Student: This site on YbdF, an uncharacterized protein from Escherichia coli O157:H7, mixes aromatic rings with lysines, largely on loops. How can a minibinder cover the greasy parts while satisfying the polar groups beside them?

The target: MDKQSLHETAKRLALELPFVELCWPFGPEFDVFKIGGKIFMLSSELRGVPFINLKSDPQKSLLNQQIYPSIKPGYHMNKKHWISVYPGEEISEALLRDLINDSWNLVVDGLAKRDQKRVRPG

The starting binder: GKEELKKRLKEIKKRAKKYIKENNIEKLLELADEMIEFADDLKGYVAEYQIKFFKNALKYIKKQLKKKLTKKEKKKIFDSLLDLMDIIMEILND

Predicted complex (target, then binder):
């Protein structure tokens, strides 16, 4: 995944998920993606380098950081529960989709049960 | 220490929720200023770039609160303030 593609690909994949809201709670430089009112993805730049923040299971987070050089502890976020995904050849669209879907599901799992049923129809 | 900071943030968030319920913009602006000062007290516990992020986000939220807003627009800004407090708390809970 190159620098020019990371944000657009992540945005497309996130918006394919049910009931996702794109907003700018911290200013125009931070695209923030919410499910059930909770953040599951944030995209921005660090000194011109794009990155995507995603919620992750702490054990999966540590494993992914060992396997993928472009996956690091969450920038601006809690480092135990969040990862940052940077551009890198090893970051395929399929991997990015899996990471985004995992984040969405983790955040949904933390919602009240009535809200979980609302965003997971069927 | 960190435990004192967590207690202060929990108290601030409690007041934020009260002022949101009351639609008290003036108190929320004062609370945002209190949060900016609180962000400076994170020095030594949270990275400097994170403190800059929190302060800039709070300044942006203050600017939005000063505008003439619909009820829906206010709700989004109120949620932004609570989101930021939750991010800070999560970092402090490490």
């Amino acid at each position: 995944m190159d620098k020019q593609s990371l944000h657009e690909t992540a945005k497309r994949l996130a918006l394919e998920l049910p009931f996702v809201e794109l907003c700018w709670p911290f200013g125009p430089e931070f695209d923030v993606f919410k499910i059930g009112g909770k953040i599951f993805m944030l995209s921005s730049e660090l000194r011109g380098v794009p990155f995507i923040n995603l919620k992750s299971d702490p054990q999966k987070s540590l494993l992914n950081q060992q396997i993928y050089p472009s996956i690091k502890p969450g920038y601006h976020m809690n480092k135990k529960h969040w990862i940052s995904v940077y551009p890198g050849e090893e970051i395929s669209e399929a991997l990015l989709r899996d990471l985004i879907n995992d984040s969405w599901n983790l955040v949904v799992d933390g919602l009240a049960k009535r809200d979980q049923k609302r965003v997971r129809p069927g | 220490g960190k435990e004192e900071l967590k207690k202060r943030l929990k108290e601030i968030k409690k007041r934020a929720k009260k002022y949101i319920k009351e639609n008290n913009i003036e108190k929320l602006l004062e609370l945002a200023d209190e949060m900016i000062e609180f962000a400076d007290d994170l020095k030594g516990y949270v990275a400097e770039y994170q403190i800059k992020f929190f302060k800039n986000a709070l300044k942006y939220i203050k600017k939005q609160l000063k505008k003439k807003l619909t009820k829906k627009e206010k709700k989004k800004i109120f949620d932004s303030l609570l989101d930021l407090m939750d991010i800070i708390m999560e970092i402090l809970n490490d």

Tutor: Each variant is compared with the running best, initially that binder. All structures and binding outcomes here are computed rather than measured.

Student: If we make Y49H+S80G in the binder, do we lose affinity?

Tutor: No, we are predicted to gain it. On helix 3, His49 still lies against target Tyr75 and His76 but drops tyrosine's hydrogen bond to Lys79. On helix 4, Gly80 only grazes target Pro25, where serine packed. Binder Lys76 gains a salt bridge to target Glu21. Neither substitution can be credited alone; both enter the running best.

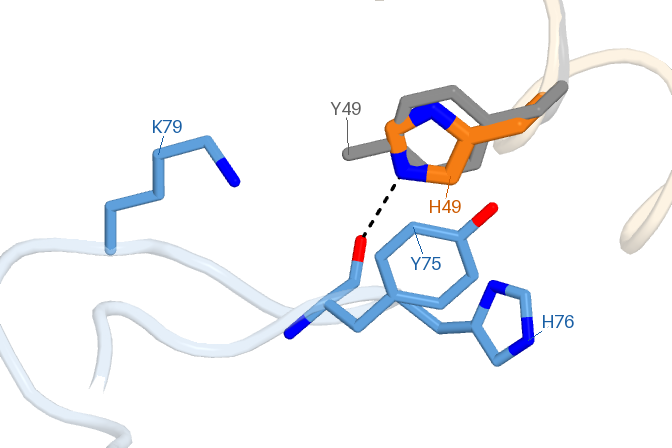
Y49H, with the old side chain gray, the new one orange, and target Tyr75, His76 and Lys79 blue. In every panel, a dashed line is a polar contact in that particular model; the text follows the consensus of the predictions, so the two can differ.

Student: Does binding get worse or better with H49Y+F53M?

Tutor: Far worse, by prediction. On helix 3, Phe53 nestles against target Phe26, Phe30 and His76; methionine misses Phe26, and the Glu21 salt bridge also goes. A ring probably suits this aromatic cluster better, though restoring binder Tyr49 may contribute.

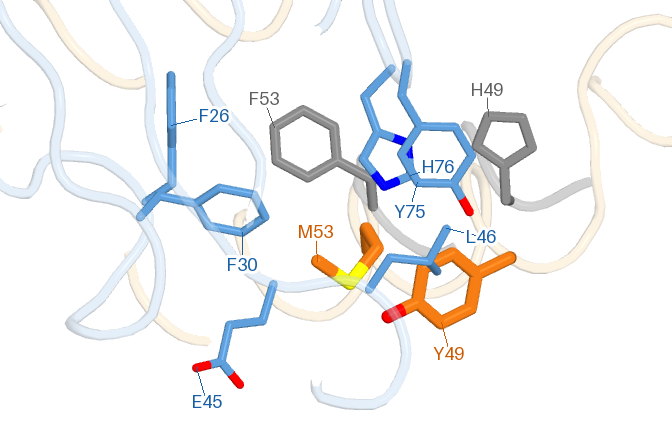
H49Y+F53M beside target Phe26, Phe30, Tyr75 and His76.

Student: What's the effect of Q50Y+K52V?

Tutor: Positive, in the predictions, so both join the running best. On helix 3, Tyr50 keeps glutamine's contact with target His76 and adds hydrogen bonds to Lys79 and the Met77 backbone. Binder position 52 makes no lasting contact either way, so tyrosine is the likelier cause.

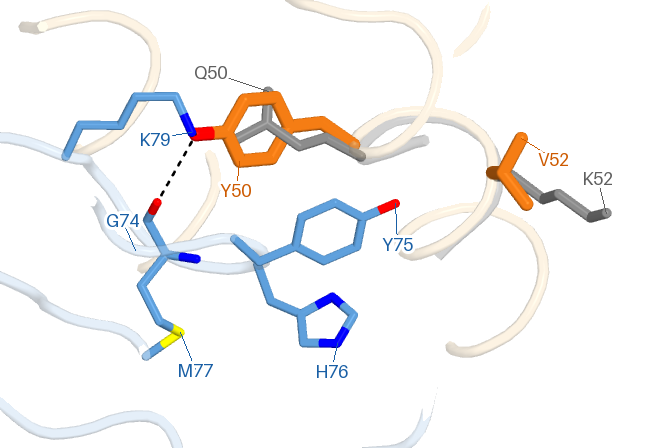
Q50Y+K52V with target His76, Met77 and Lys79.

Student: Does F53M+G80V+D83E+D94N improve binding, or is it a liability?

Tutor: It's a severe predicted liability, leaving no reliable binding arrangement. It alters both the binder's Phe53 ring and its Asp83, which pairs with target Lys34, but the blame cannot be divided.

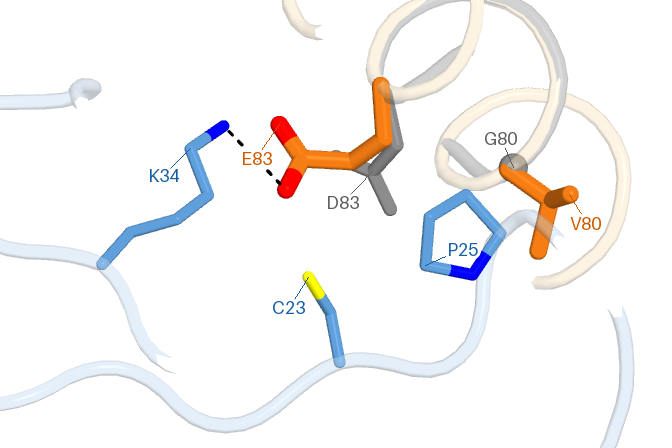
D83E and G80V near target Cys23, Pro25 and Lys34, with the old binder overlaid on the new pose.

Student: Do we lose affinity with A47E+M89Q?

Tutor: Yes, predicted affinity falls slightly. Glu47, in a binder loop, gains a salt bridge to target Lys79, while binder Tyr50 loses its hydrogen bond to that lysine. Binder position 89 stays off the interface. The contacts don't clearly explain the dip.

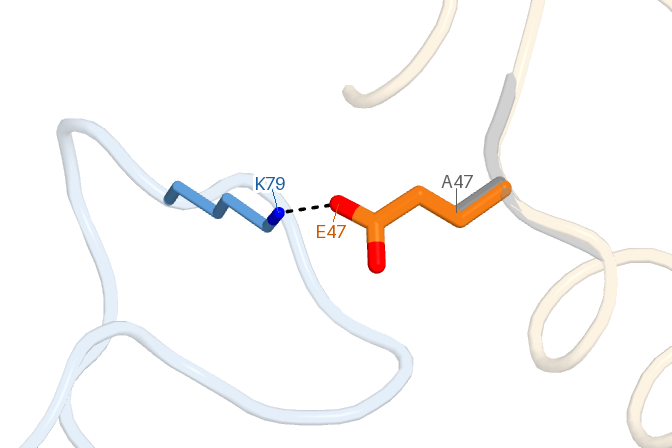
A47E beside target Lys79.

Student: Is binding worse or better with Y60F+L84H?

Tutor: Far worse is the prediction, with no trustworthy placement. Binder Tyr60, on helix 3, normally lies along the target loop from Pro25 to Pro28, and binder Leu84 touches Phe26 within it. Removing the hydroxyl or putting polar histidine against that ring could each be costly.

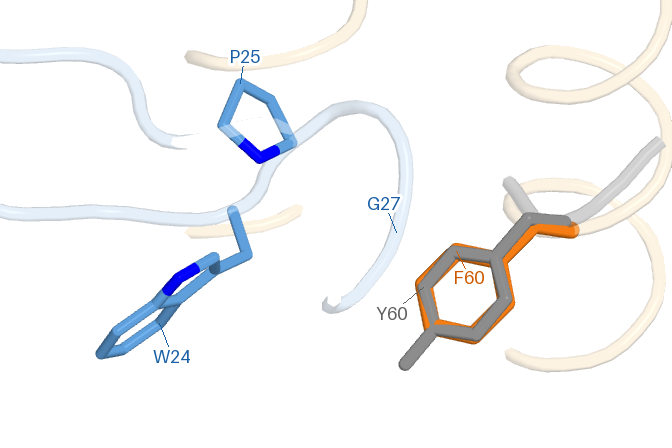
Y60F near target Trp24, Pro25 and Gly27, with the old binder overlaid on the new pose.

Student: What does H49W+D94Q do?

Tutor: Negative, and strongly so in the model. Trp49 leaves target Tyr75 for Leu42, Ser44, Phe51 and Asn53, while Gln94 trades target Asn78 for His81. The binder shifts and its Tyr50 loses its contacts, perhaps because tryptophan is too bulky for histidine's place.

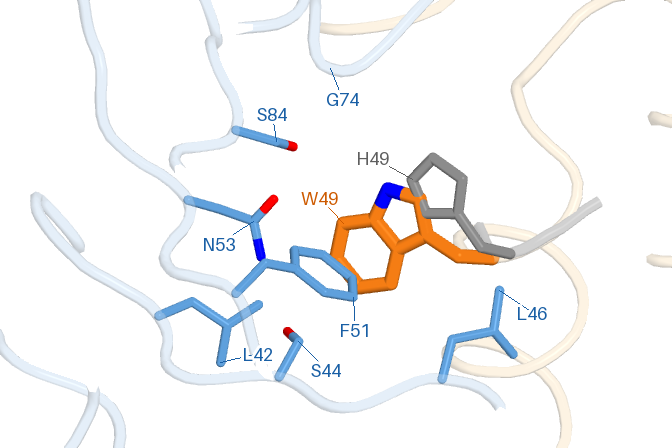
H49W near target Leu42, Ser44, Phe51 and Asn53, with the old binder overlaid on the new pose.

Student: Is Y60H+D86W an improvement or a liability?

Tutor: A large predicted liability. His60 keeps target Phe26 and Gly27 but loses Pro25 and Pro28, while Trp86 merely brushes target Trp82. Prolines stack well against aromatic faces, so the smaller ring plausibly covers too little.

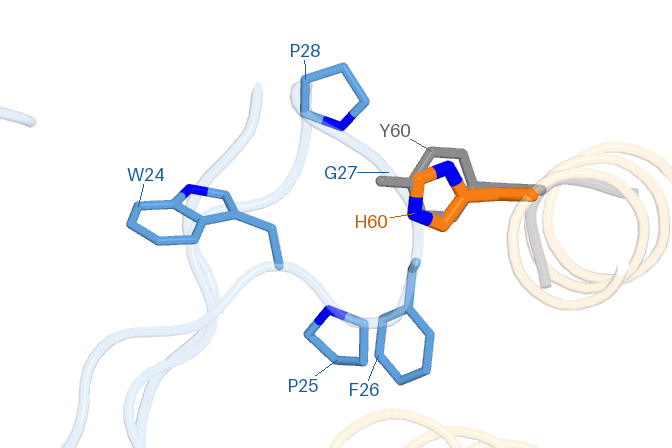
Y60H along the target loop from Trp24 to Pro28.

Student: If we make H49V+Y50K+Y60M+I91H, do we lose affinity?

Tutor: Yes, modelled affinity falls steeply, and the binder's placement becomes uncertain. Three interface rings disappear, along with an isoleucine touching target Met77 and Asn78. Any of these losses could matter.

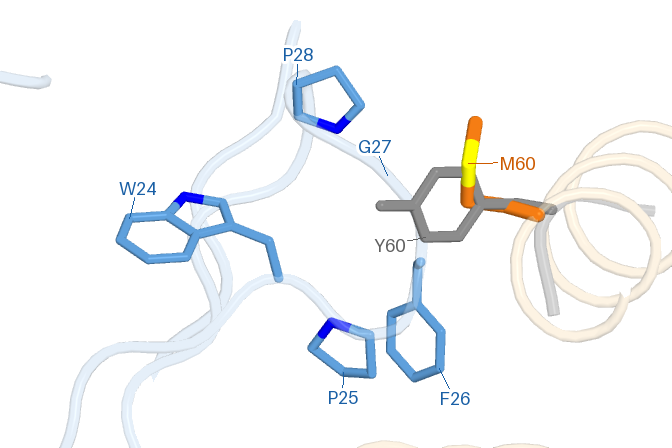
Y60M beside target Pro25, Phe26 and Pro28.

Student: Does G1S+F38L+I61F+D83E make binding worse or better?

Tutor: Worse, the predictions say. Glu83 preserves the salt bridge to target Lys34, and Phe61 reaches target Phe26; the other two make no steady contact. Yet the binder shifts, parting its His49 from target Tyr75 and its Tyr50 from target His76, which may outweigh the new contacts.

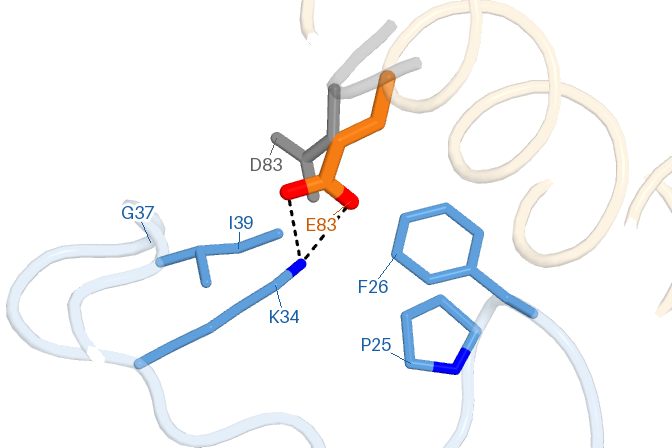
D83E with target Phe26, Lys34 and Ile39.

Student: What's the effect of L5K+L9N+Y50H+I91V?

Tutor: Negative, by a wide computed margin. His50 still touches target His76 but lacks tyrosine's hydrogen bonds, and Val91 keeps target Met77 but not Asn78. Replacing two helix 1 leucines with polar residues might also weaken the binder's fold, away from the interface.

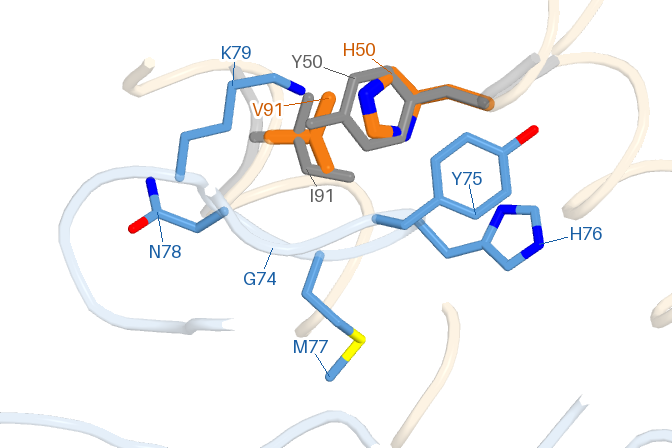
Y50H and I91V with target His76, Met77, Asn78 and Lys79.

Student: Does F53Y+Y60Q improve binding, or is it a liability?

Tutor: It's a major predicted liability, and no convincing complex emerges. Tyr53 may bring an unsatisfied hydroxyl into the target's aromatic cluster, while Gln60 offers its prolines no ring.

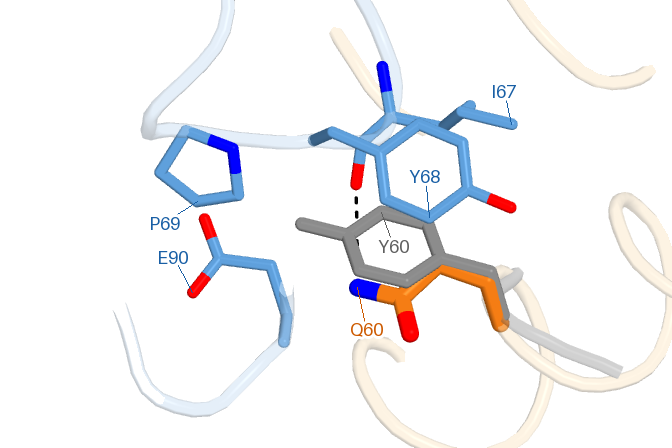
Y60Q near target Ile67, Tyr68 and Pro69, with the old binder overlaid on the new pose.

Student: Would A57R+D94H cost us affinity?

Tutor: Yes, expected affinity drops sharply, with no dependable docking. On helix 3, little Ala57 sits against target Phe26, where a long, charged arginine probably cannot fit. Replacing binder Asp94, which hydrogen-bonds to the target's Lys79 backbone, may also hurt.

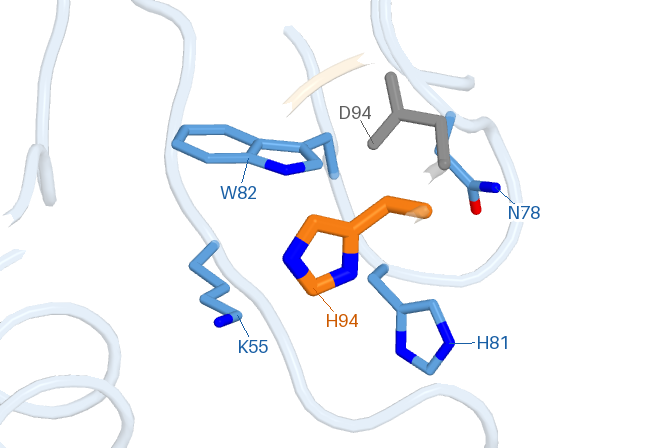
D94H near target Asn78, His81 and Trp82, with the old binder overlaid on the new pose.

Student: Is H49F+F53L+Y60N+D94Q worse or better for binding?

Tutor: Much worse, by prediction, and too uncertainly placed to read new contacts. Binder positions 53 and 60 both lose their rings, which plausibly weakens the hold around target Phe26, though neither change is isolated.

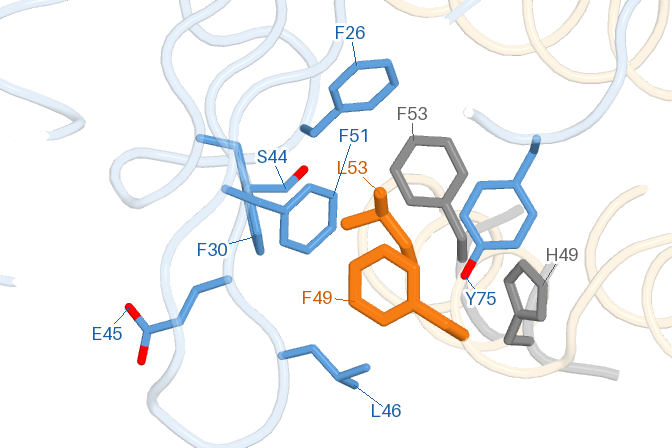
H49F and F53L with target Phe26, Phe30 and Tyr75.

Student: And the effect of L9N+A47E+L84I+I91V?

Tutor: Positive, though the predicted gain is slight; all four enter the running best. Glu47 pairs with target Lys79, Ile84 keeps target Phe26, and Val91 keeps target Met77. Binder His49 now hydrogen-bonds to target His76 instead of the Tyr75 backbone, and Asn9 stays off the interface. Every substitution but L84I also appears in a losing variant, so context seems to matter and the cause remains unclear.

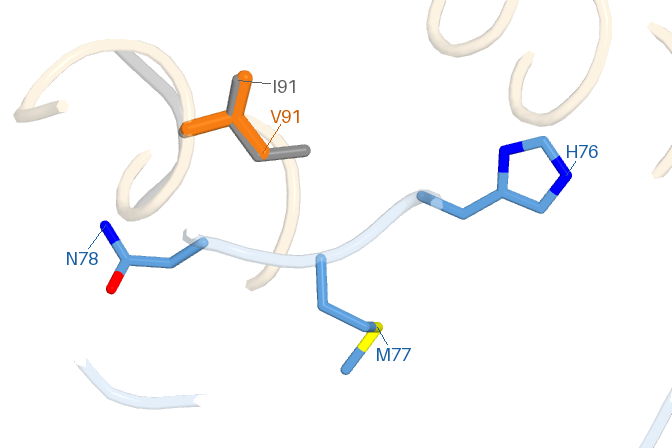
I91V beside target His76, Met77 and Asn78.

Student: Which design is best overall?

Tutor: That one, predicted to bind far better than the start, with a confidently modelled interface. It carries L9N+A47E+Y49H+Q50Y+K52V+S80G+L84I+I91V.

Its sequence: GKEELKKRNKEIKKRAKKYIKENNIEKLLELADEMIEFADDLKGYVEEHYIVFFKNALKYIKKQLKKKLTKKEKKKIFDGLLDIMDIIMEVLND

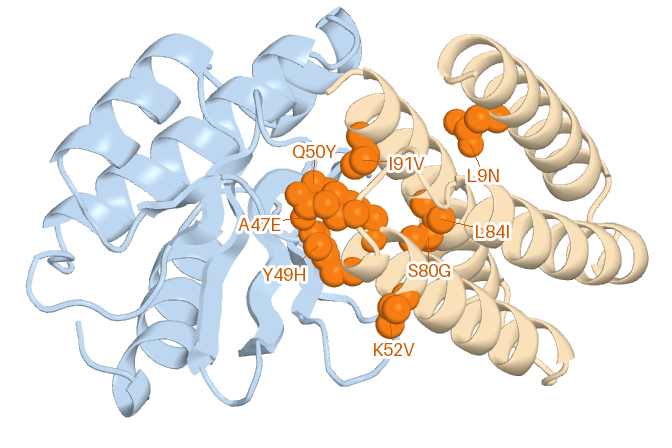
The final complex, with the target pale blue, the binder pale orange, and side chains that differ from the start as orange spheres.

Student: So what does this target want from a binder?

Tutor: The predictions favor a hydrophobic collar around target Phe26, built from binder helices 3 and 4: phenylalanine at 53, small alanine at 57, tyrosine at 60 spanning the prolines, and leucine or isoleucine at 84. Along the target's Tyr75 to Lys79 loop, they favor binder His49 and Tyr50, rings that both pack and hydrogen-bond, with aliphatic side chains at 87 and 91 covering target Met77.

Around these, binder Glu47, Lys76 and Asp83 pair with target Lys79, Glu21 and Lys34 respectively, and binder Glu90 and Asp94 engage target Asn78. An added salt bridge does not guarantee a gain, however.

The predictions disfavor replacing binder Tyr50, Phe53 or Tyr60, putting tryptophan at 49, or bringing charged or polar side chains to 57 and 84. Each warning is an inference, since those substitutions always come with others.